# Antibody mutations against a Haloferacales HicA family toxin

The target was a type II toxin-antitoxin system HicA family toxin from Haloferacales.

Target sequence: MSGPPRDFSGREIVSVLSSFGYRKDRQRGSHAIMKYTNPDTNEVRTVTVPLHDRVKIGTLQSIAEQCGADDFDAWCRWIDEHR

Starting antibody Fv, numbered sequentially along each chain: VH: QVQLQESGPGLVKPSETLSLTCTVSGGSISSSVLVWGWIRQPPGKGLEWIGSIYGPFITYYNPSLKSRVTISVDTSKNQFSLKMNSMTAADTAVYYCARGEFRKDSGRGGRSFSVFDYWGQGTLVTVSS VL: QSALTQPPSVSGAPGQRVAISCTGSSANIGARKYVHWYQQLPRTAPKLLIYGSSNRPSGVPDRFSGSQSGTSASLVITGLQPEDEADYFCQSFDTSLSGYVFGTGTKVTVL

Predicted complex (target, then binder):
């Protein structure tokens, strides 16, 4: 199979986001609300992560977009490298 | 101790794309309290901020350059990069990479900021035919 | 466009006091954004001299001090030394650009 793995749990994604400056703001049921506050602009980026054991690919693509990633494969490699 | 080193071509032809890489040693590019920036200085002139990246995907660019600049991070190589399209003679400069560290003013009502506390030694890029 | 304005040059004899102004706008210094100062010796990279408008990193002599008021900031060098001959740049964050702005630079000459 070419390309990076795409079999991530919600908890793995939350762990990687936390390592890169996101904090868990709250949890709404099976979803973690992760926030990154830019120290210079004070802008807040919000990423919503379902805490499923295996997050569906369409949802992974949505999470990557919320993170600002234009390249989904690069986002997947990033998650895989730091999980 | 953290060190930054620019690498890339010293000569670029007009209209071509500049590609520079900054290699970070003595520290990890993967940190929640850091920002990575590119700054340039035309010979005999002042400093111009090109852009910065927070984490691997959150970028801000100088509006005057935004249409032709891309900054990216390769965490597996502990590197970040600058790509600048459509180079002209006006782009001839020393290009610096720099690390910005998040700080908070020591007072209780202090505001957050980032500041470039480590710089690479710079690399001269000349745009000439 | 938006650069922070500094005098092109200042000079003084050894032991004297020199001051370098850094004038911004309501979008940067006037929006309570901090000012940082860098010293650039000939043919070297800039070195952080003052951060958060008035703080000195370890190793920077206490004859360097910074302040900020309104839309402006100032770097003061007391007891001027020959090794202080360099270019000095202020830097702040500009809310309208969502980005950093540098001052125009000041050459300090020691007589």

All structures and changes in binding described here were predicted by computation, and none was measured.

## Heavy CDR-H2 and the light-chain edge

Round 1 made heavy I58P in CDR-H2, where the isoleucine lay against target Y36 and R45. The variant was a far poorer predicted binder and was dropped. It could not be placed reliably on the target, so its contacts were unknown. Proline restricts the backbone and lacks an amide hydrogen, which may have distorted the loop.

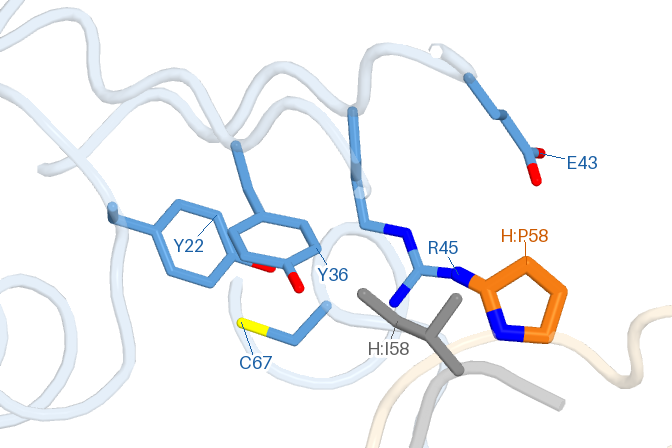
Heavy I58P, with the old side chain in gray, the new one in orange and target residues, including Y36 and R45, in blue. Each close-up shows one of several predicted models, with close polar atoms joined by dashes; the text counts only contacts that most of the models share.

Round 2 tried heavy G55Q, at a glycine with no lasting target contact. Predicted affinity was higher, and this became the parent sequence. The glutamine rested on target F20 and hydrogen-bonded to its backbone, while heavy F57 gained a backbone hydrogen bond to target R45. The new side chain probably supplied an anchor where there had been none.

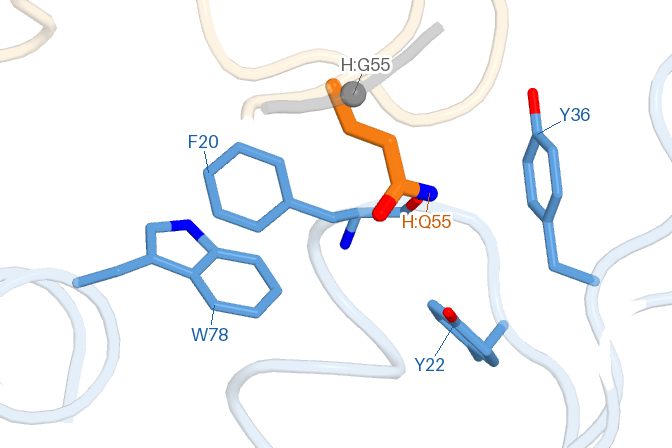
Heavy G55Q beside target F20, Y22, Y36 and W78.

Round 3 introduced light S98Q in CDR-L3, where the serine had no consistent partner on the target. Predicted binding was essentially unchanged, so the serine stayed. The glutamine only grazed target T41 and E43, apparently too lightly to matter.

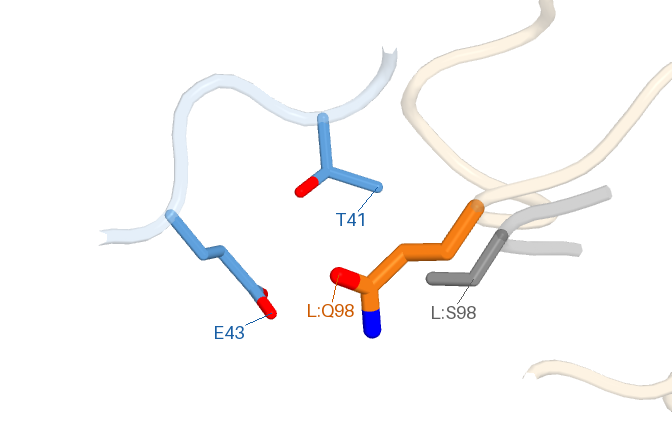
Light S98Q near target T41 and E43.

Round 4 made heavy F57L. The phenylalanine contacted target G68, A69, A74, W75 and W78, and its backbone bonded to target R45. The mutation was predicted to weaken binding greatly and was not kept. Leucine touched only target C67 and A69, and heavy Q55 lost its bond to target F20. In this setting, the smaller side chain seemed unable to reach the tryptophans.

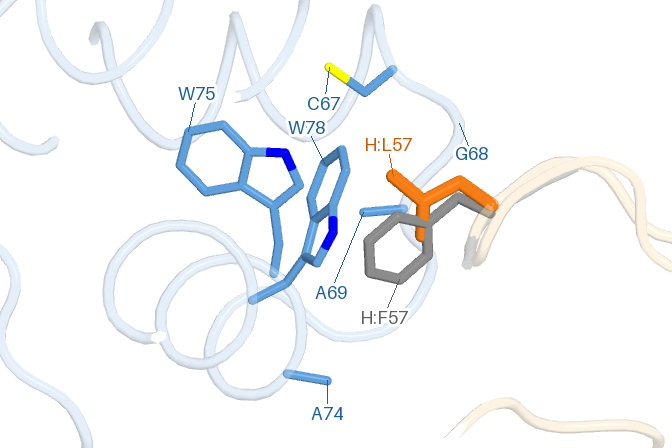
Heavy F57L among target C67, A69, W75 and W78.

Round 5 tested heavy P56I, at a proline lying against target F20 and W78. The result was a better predicted binder, carried forward with heavy G55Q as the parent sequence. Isoleucine touched the same two residues, but heavy Q55 now packed against and hydrogen-bonded to target Y36, while heavy F57 lost its bond to target R45. Removing the proline may have let the loop settle differently while keeping the aromatic pair covered.

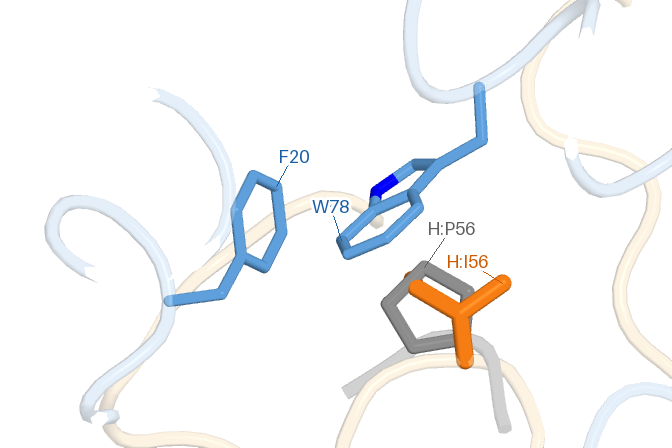
Heavy P56I beside target F20 and W78.

Round 6 combined heavy Q55L with light F93Y. The glutamine had bonded to target Y36 and the F20 backbone, and the CDR-L3 phenylalanine had rested on target D40 and T41. Together they lowered predicted affinity, and neither was retained. Leucine packed against target Y22 and Y36 without those bonds, while tyrosine kept the phenylalanine's contacts. Nearby bonds rearranged, with heavy Y54 switching from target D40 to N38. Losing the glutamine's amide was a plausible cost, though this round could not separate the two mutations.

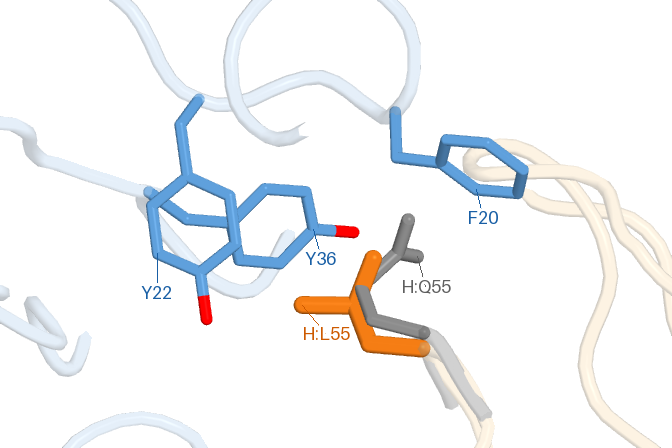
Heavy Q55L near target F20, Y22 and Y36.

## The target's D40 loop and aromatic patch

Round 7 made light K33R in CDR-L1, where lysine hydrogen-bonded to the backbone of target D40. Predicted affinity stayed about level, and the parent sequence stood. Arginine made the same bond, suggesting that either long, basic side chain could serve as the donor.

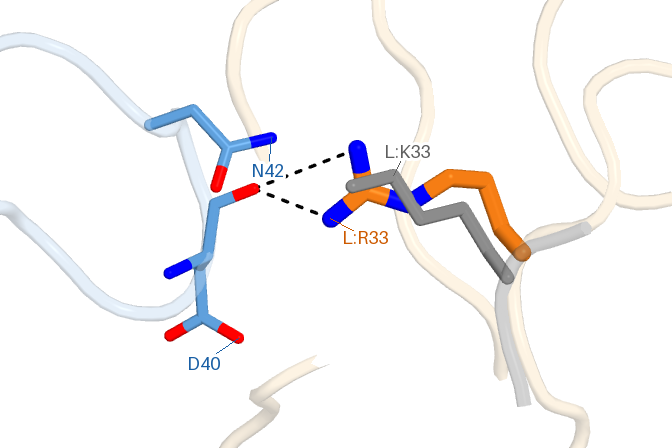
Light K33R beside target D40 and N42.

Round 8 tried heavy F57M, replacing the ring that spanned target G68, A69, A74, W75 and W78. By the model, this variant was much less likely to bind, and it was discarded. Methionine reached target C67, A69 and W78 but missed A74 and W75. Hydrogen bonds from heavy S30 to target H82 and from heavy Q55 to target Y36 also disappeared. Incomplete coverage of the hydrophobic patch was again a likely cause.

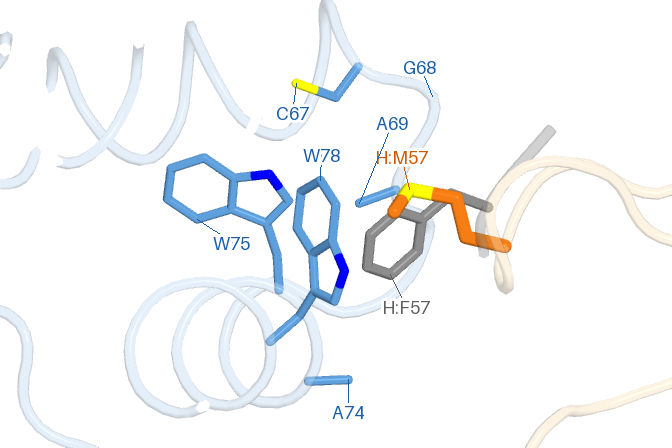
Heavy F57M among target C67, A69, A74, W75 and W78.

Round 9 introduced heavy Y54L, at a tyrosine that lay against target N38 and hydrogen-bonded to D40. This was predicted to impair binding severely, so tyrosine remained. Leucine touched target Y36 instead, heavy Y60 traded its packing on target T41 for a bond to N38, and heavy S30 lost its bond to target H82. Leucine has no hydroxyl to offer an aspartate, which probably loosened the hold on this loop.

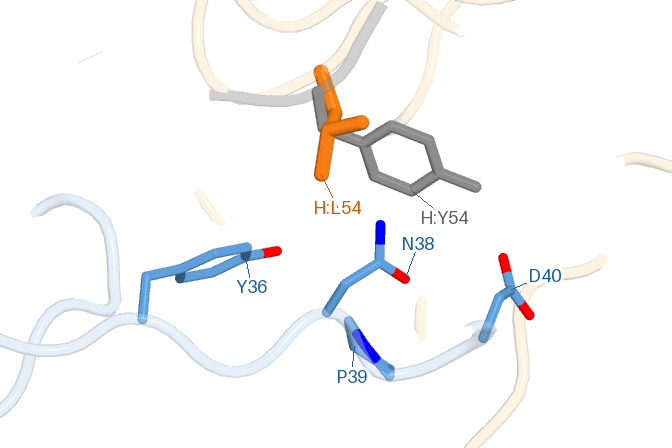
Heavy Y54L near target Y36, N38, P39 and D40.

Round 10 paired heavy Q55V with heavy Y60T. The glutamine had bonded to target F20 and Y36, while the tyrosine had touched target T41 and bonded to E43. Predicted affinity was far lower, and the pair was rejected. No dependable bound structure emerged, so contacts could not explain the result. Shortening both side chains may have removed two polar anchors at once.

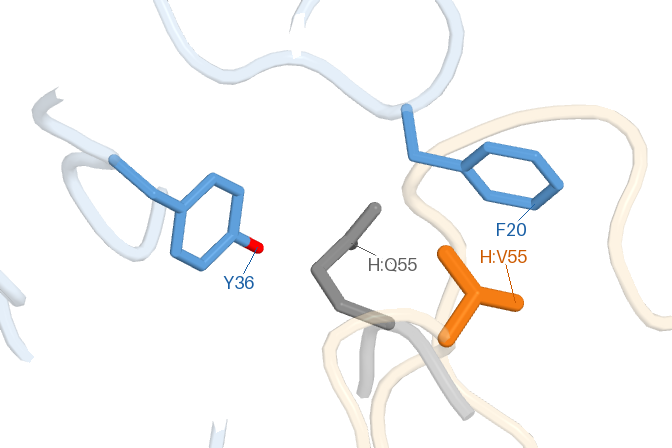
Heavy Q55V, overlaid on the parent sequence's pose, with target F20 and Y36.

## Heavy position 58 and the surface around target R45

Round 11 made heavy I58R together with heavy S112A in CDR-H3. The isoleucine had contacted target Y36 and R45, and the serine target P39. The double mutant was a much poorer predicted binder and was set aside. Alanine still touched target P39. Arginine formed a salt bridge with target E43 but sat close to the positive R45, and heavy I56 and F57 lost contact with target F20 and A74, respectively. Repulsion and disturbed packing may have outweighed the salt bridge, although the alanine could also have contributed.

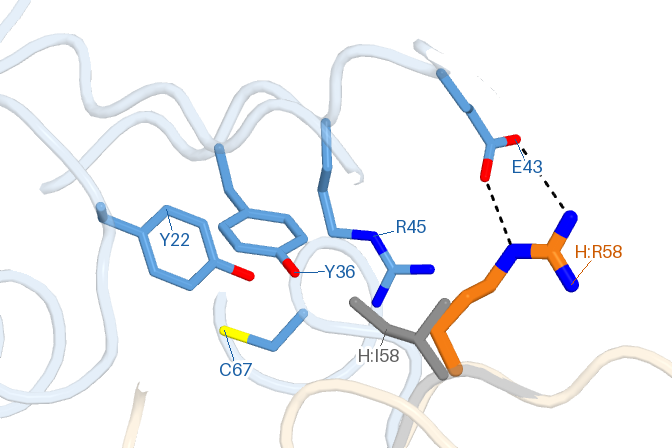
Heavy I58R near target Y36, E43 and R45.

Round 12 put the opposite charge at the same site beside target Y36 and R45, with heavy I58D. It was predicted to weaken binding, and isoleucine stayed. Aspartate formed a salt bridge with target R45 but gave up the packing on Y36. Heavy F57 also lost target A74, and light Y100 stopped packing against target D40. A complementary charge apparently did not repay the lost nonpolar contact.

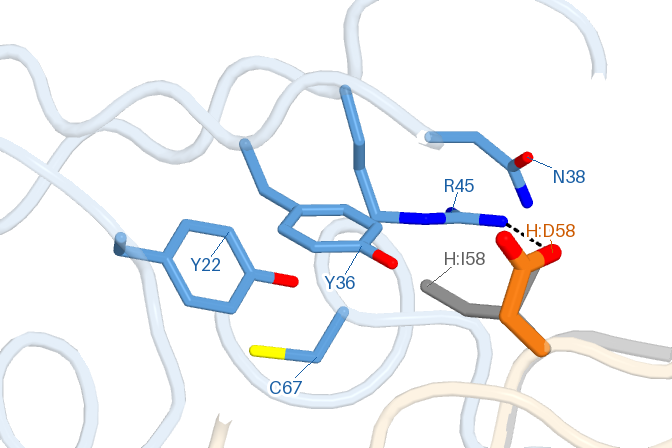
Heavy I58D near target Y36, N38 and R45.

Round 13 tested heavy I58Y, again replacing the isoleucine that touched target Y36 and R45. Predicted affinity fell sharply, leaving the parent sequence unchanged. Tyrosine hydrogen-bonded to target Y22 and the Q66 backbone and lay against R45, C67 and G68. These added contacts did not explain the decline, though the bulky ring may have fitted poorly and no longer touched target Y36.

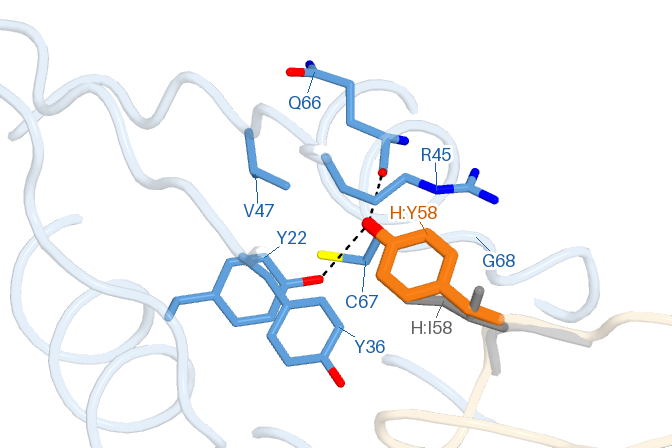
Heavy I58Y among target Y22, Y36, R45, Q66, C67 and G68.

## Light CDR-L3 and the tip of heavy CDR-H2

Round 14 combined heavy F57L with light Y100K. The phenylalanine had covered target G68, A69, A74, W75 and W78, while the tyrosine had packed against and hydrogen-bonded to target D40. The pair was predicted to improve binding, and both mutations entered the parent sequence.

Lysine formed a salt bridge with target D40, and leucine now reached target A74, W75 and W78, which it had missed in round 4. Heavy Q55 gained packing on target F20 and a backbone hydrogen bond to W78 but lost its bond to Y36. Heavy I58 left target R45, and heavy S30 left target F20. The charge pair and a shifted CDR-H2 may both have helped. Neither mutation could take sole credit, because the lysine was never tried alone and the earlier leucine test preceded heavy P56I.

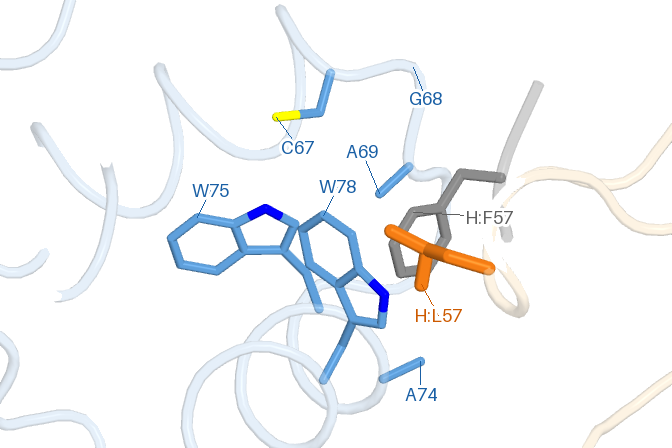
Heavy F57L with target G68, A69, A74, W75 and W78.

Round 15 tried light F93Y alone, at the ring resting on target D40 and T41. The variant was less likely to bind, by the model, and was not carried forward. Tyrosine kept both contacts, and heavy S112 gained a bond to the target P39 backbone. However, heavy Y54 and Y60 lost their packing on target N38 and T41, and light K33 lost its bond to target N42. The added hydroxyl may have nudged this target loop away from its other partners.

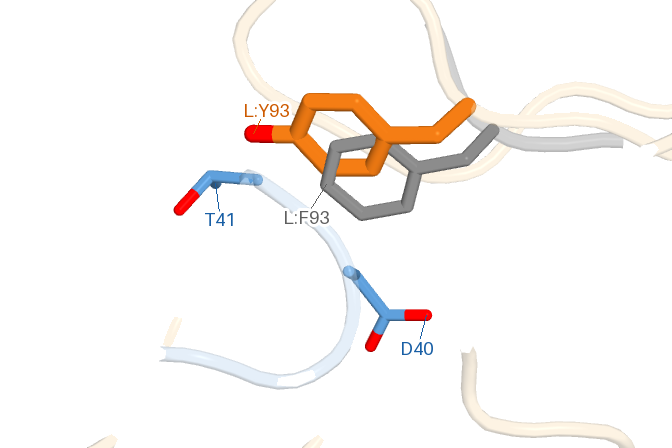
Light F93Y beside target D40 and T41.

Round 16 made heavy I58V, at an isoleucine that now lay against target G68 and A69. Predicted affinity hardly moved, and the parent sequence was kept. Valine touched only target G68, while heavy L57 gained target A69 and lost A74. A slightly smaller branched, nonpolar residue seemed to be tolerated, perhaps because its neighbor took over the vacated contact.

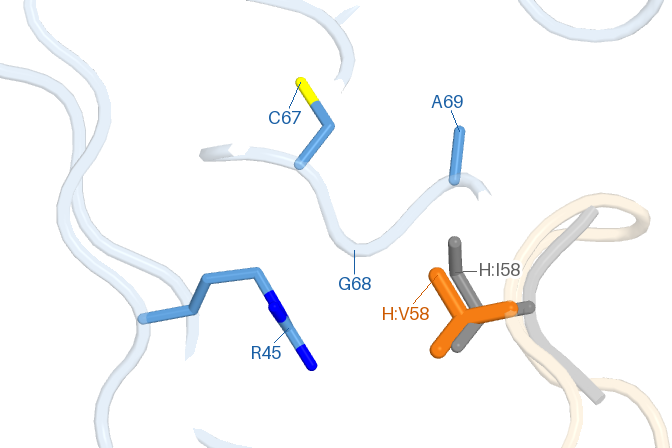
Heavy I58V near target R45, C67, G68 and A69.

## The whole interface

The best design came from round 14 and carried heavy G55Q, P56I and F57L with light Y100K. It was a far better predicted binder than the starting antibody.

Final sequence: VH: QVQLQESGPGLVKPSETLSLTCTVSGGSISSSVLVWGWIRQPPGKGLEWIGSIYQILITYYNPSLKSRVTISVDTSKNQFSLKMNSMTAADTAVYYCARGEFRKDSGRGGRSFSVFDYWGQGTLVTVSS VL: QSALTQPPSVSGAPGQRVAISCTGSSANIGARKYVHWYQQLPRTAPKLLIYGSSNRPSGVPDRFSGSQSGTSASLVITGLQPEDEADYFCQSFDTSLSGKVFGTGTKVTVL

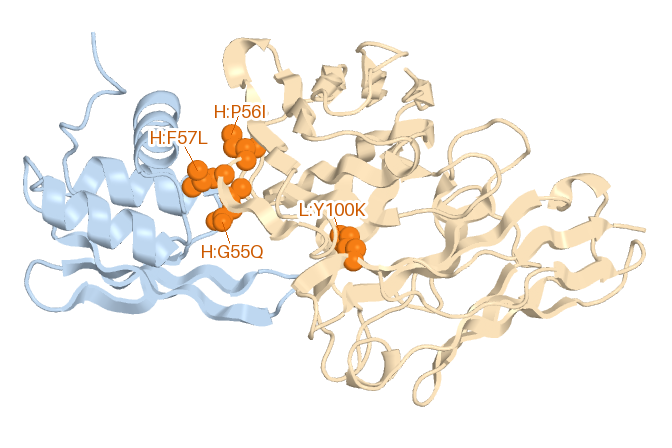
The final complex, with the target in pale blue, the antibody in pale orange and side chains that differ from the start as orange spheres.

The predictions favored a binder that held two target surfaces. On the aromatic patch of target F20, W75 and W78, they favored a hydrogen-bonding glutamine at heavy 55, a nonpolar isoleucine at heavy 56, and a hydrophobic residue at heavy 57 that reached both tryptophans. Leucine did so only in designs that also carried heavy I56 and light K100. Heavy 58 suited a compact, branched, nonpolar side chain.

Around target D40, the predictions favored hydrogen-bond donors and positive charge: tyrosine at heavy 54, lysine or arginine at light 33, and lysine at light 100 alongside heavy L57. Light F93 and heavy Y60, F102, S112 and S114 completed the modelled contacts with that loop.

The predictions argued against proline, charge or a bulky ring at heavy 58, leucine at heavy 54, methionine at heavy 57 and an added hydroxyl at light 93. Nonpolar replacements at heavy 55 also fared poorly, though they were tested only in pairs. New salt bridges and hydrogen bonds often failed to raise predicted affinity when they displaced existing packing.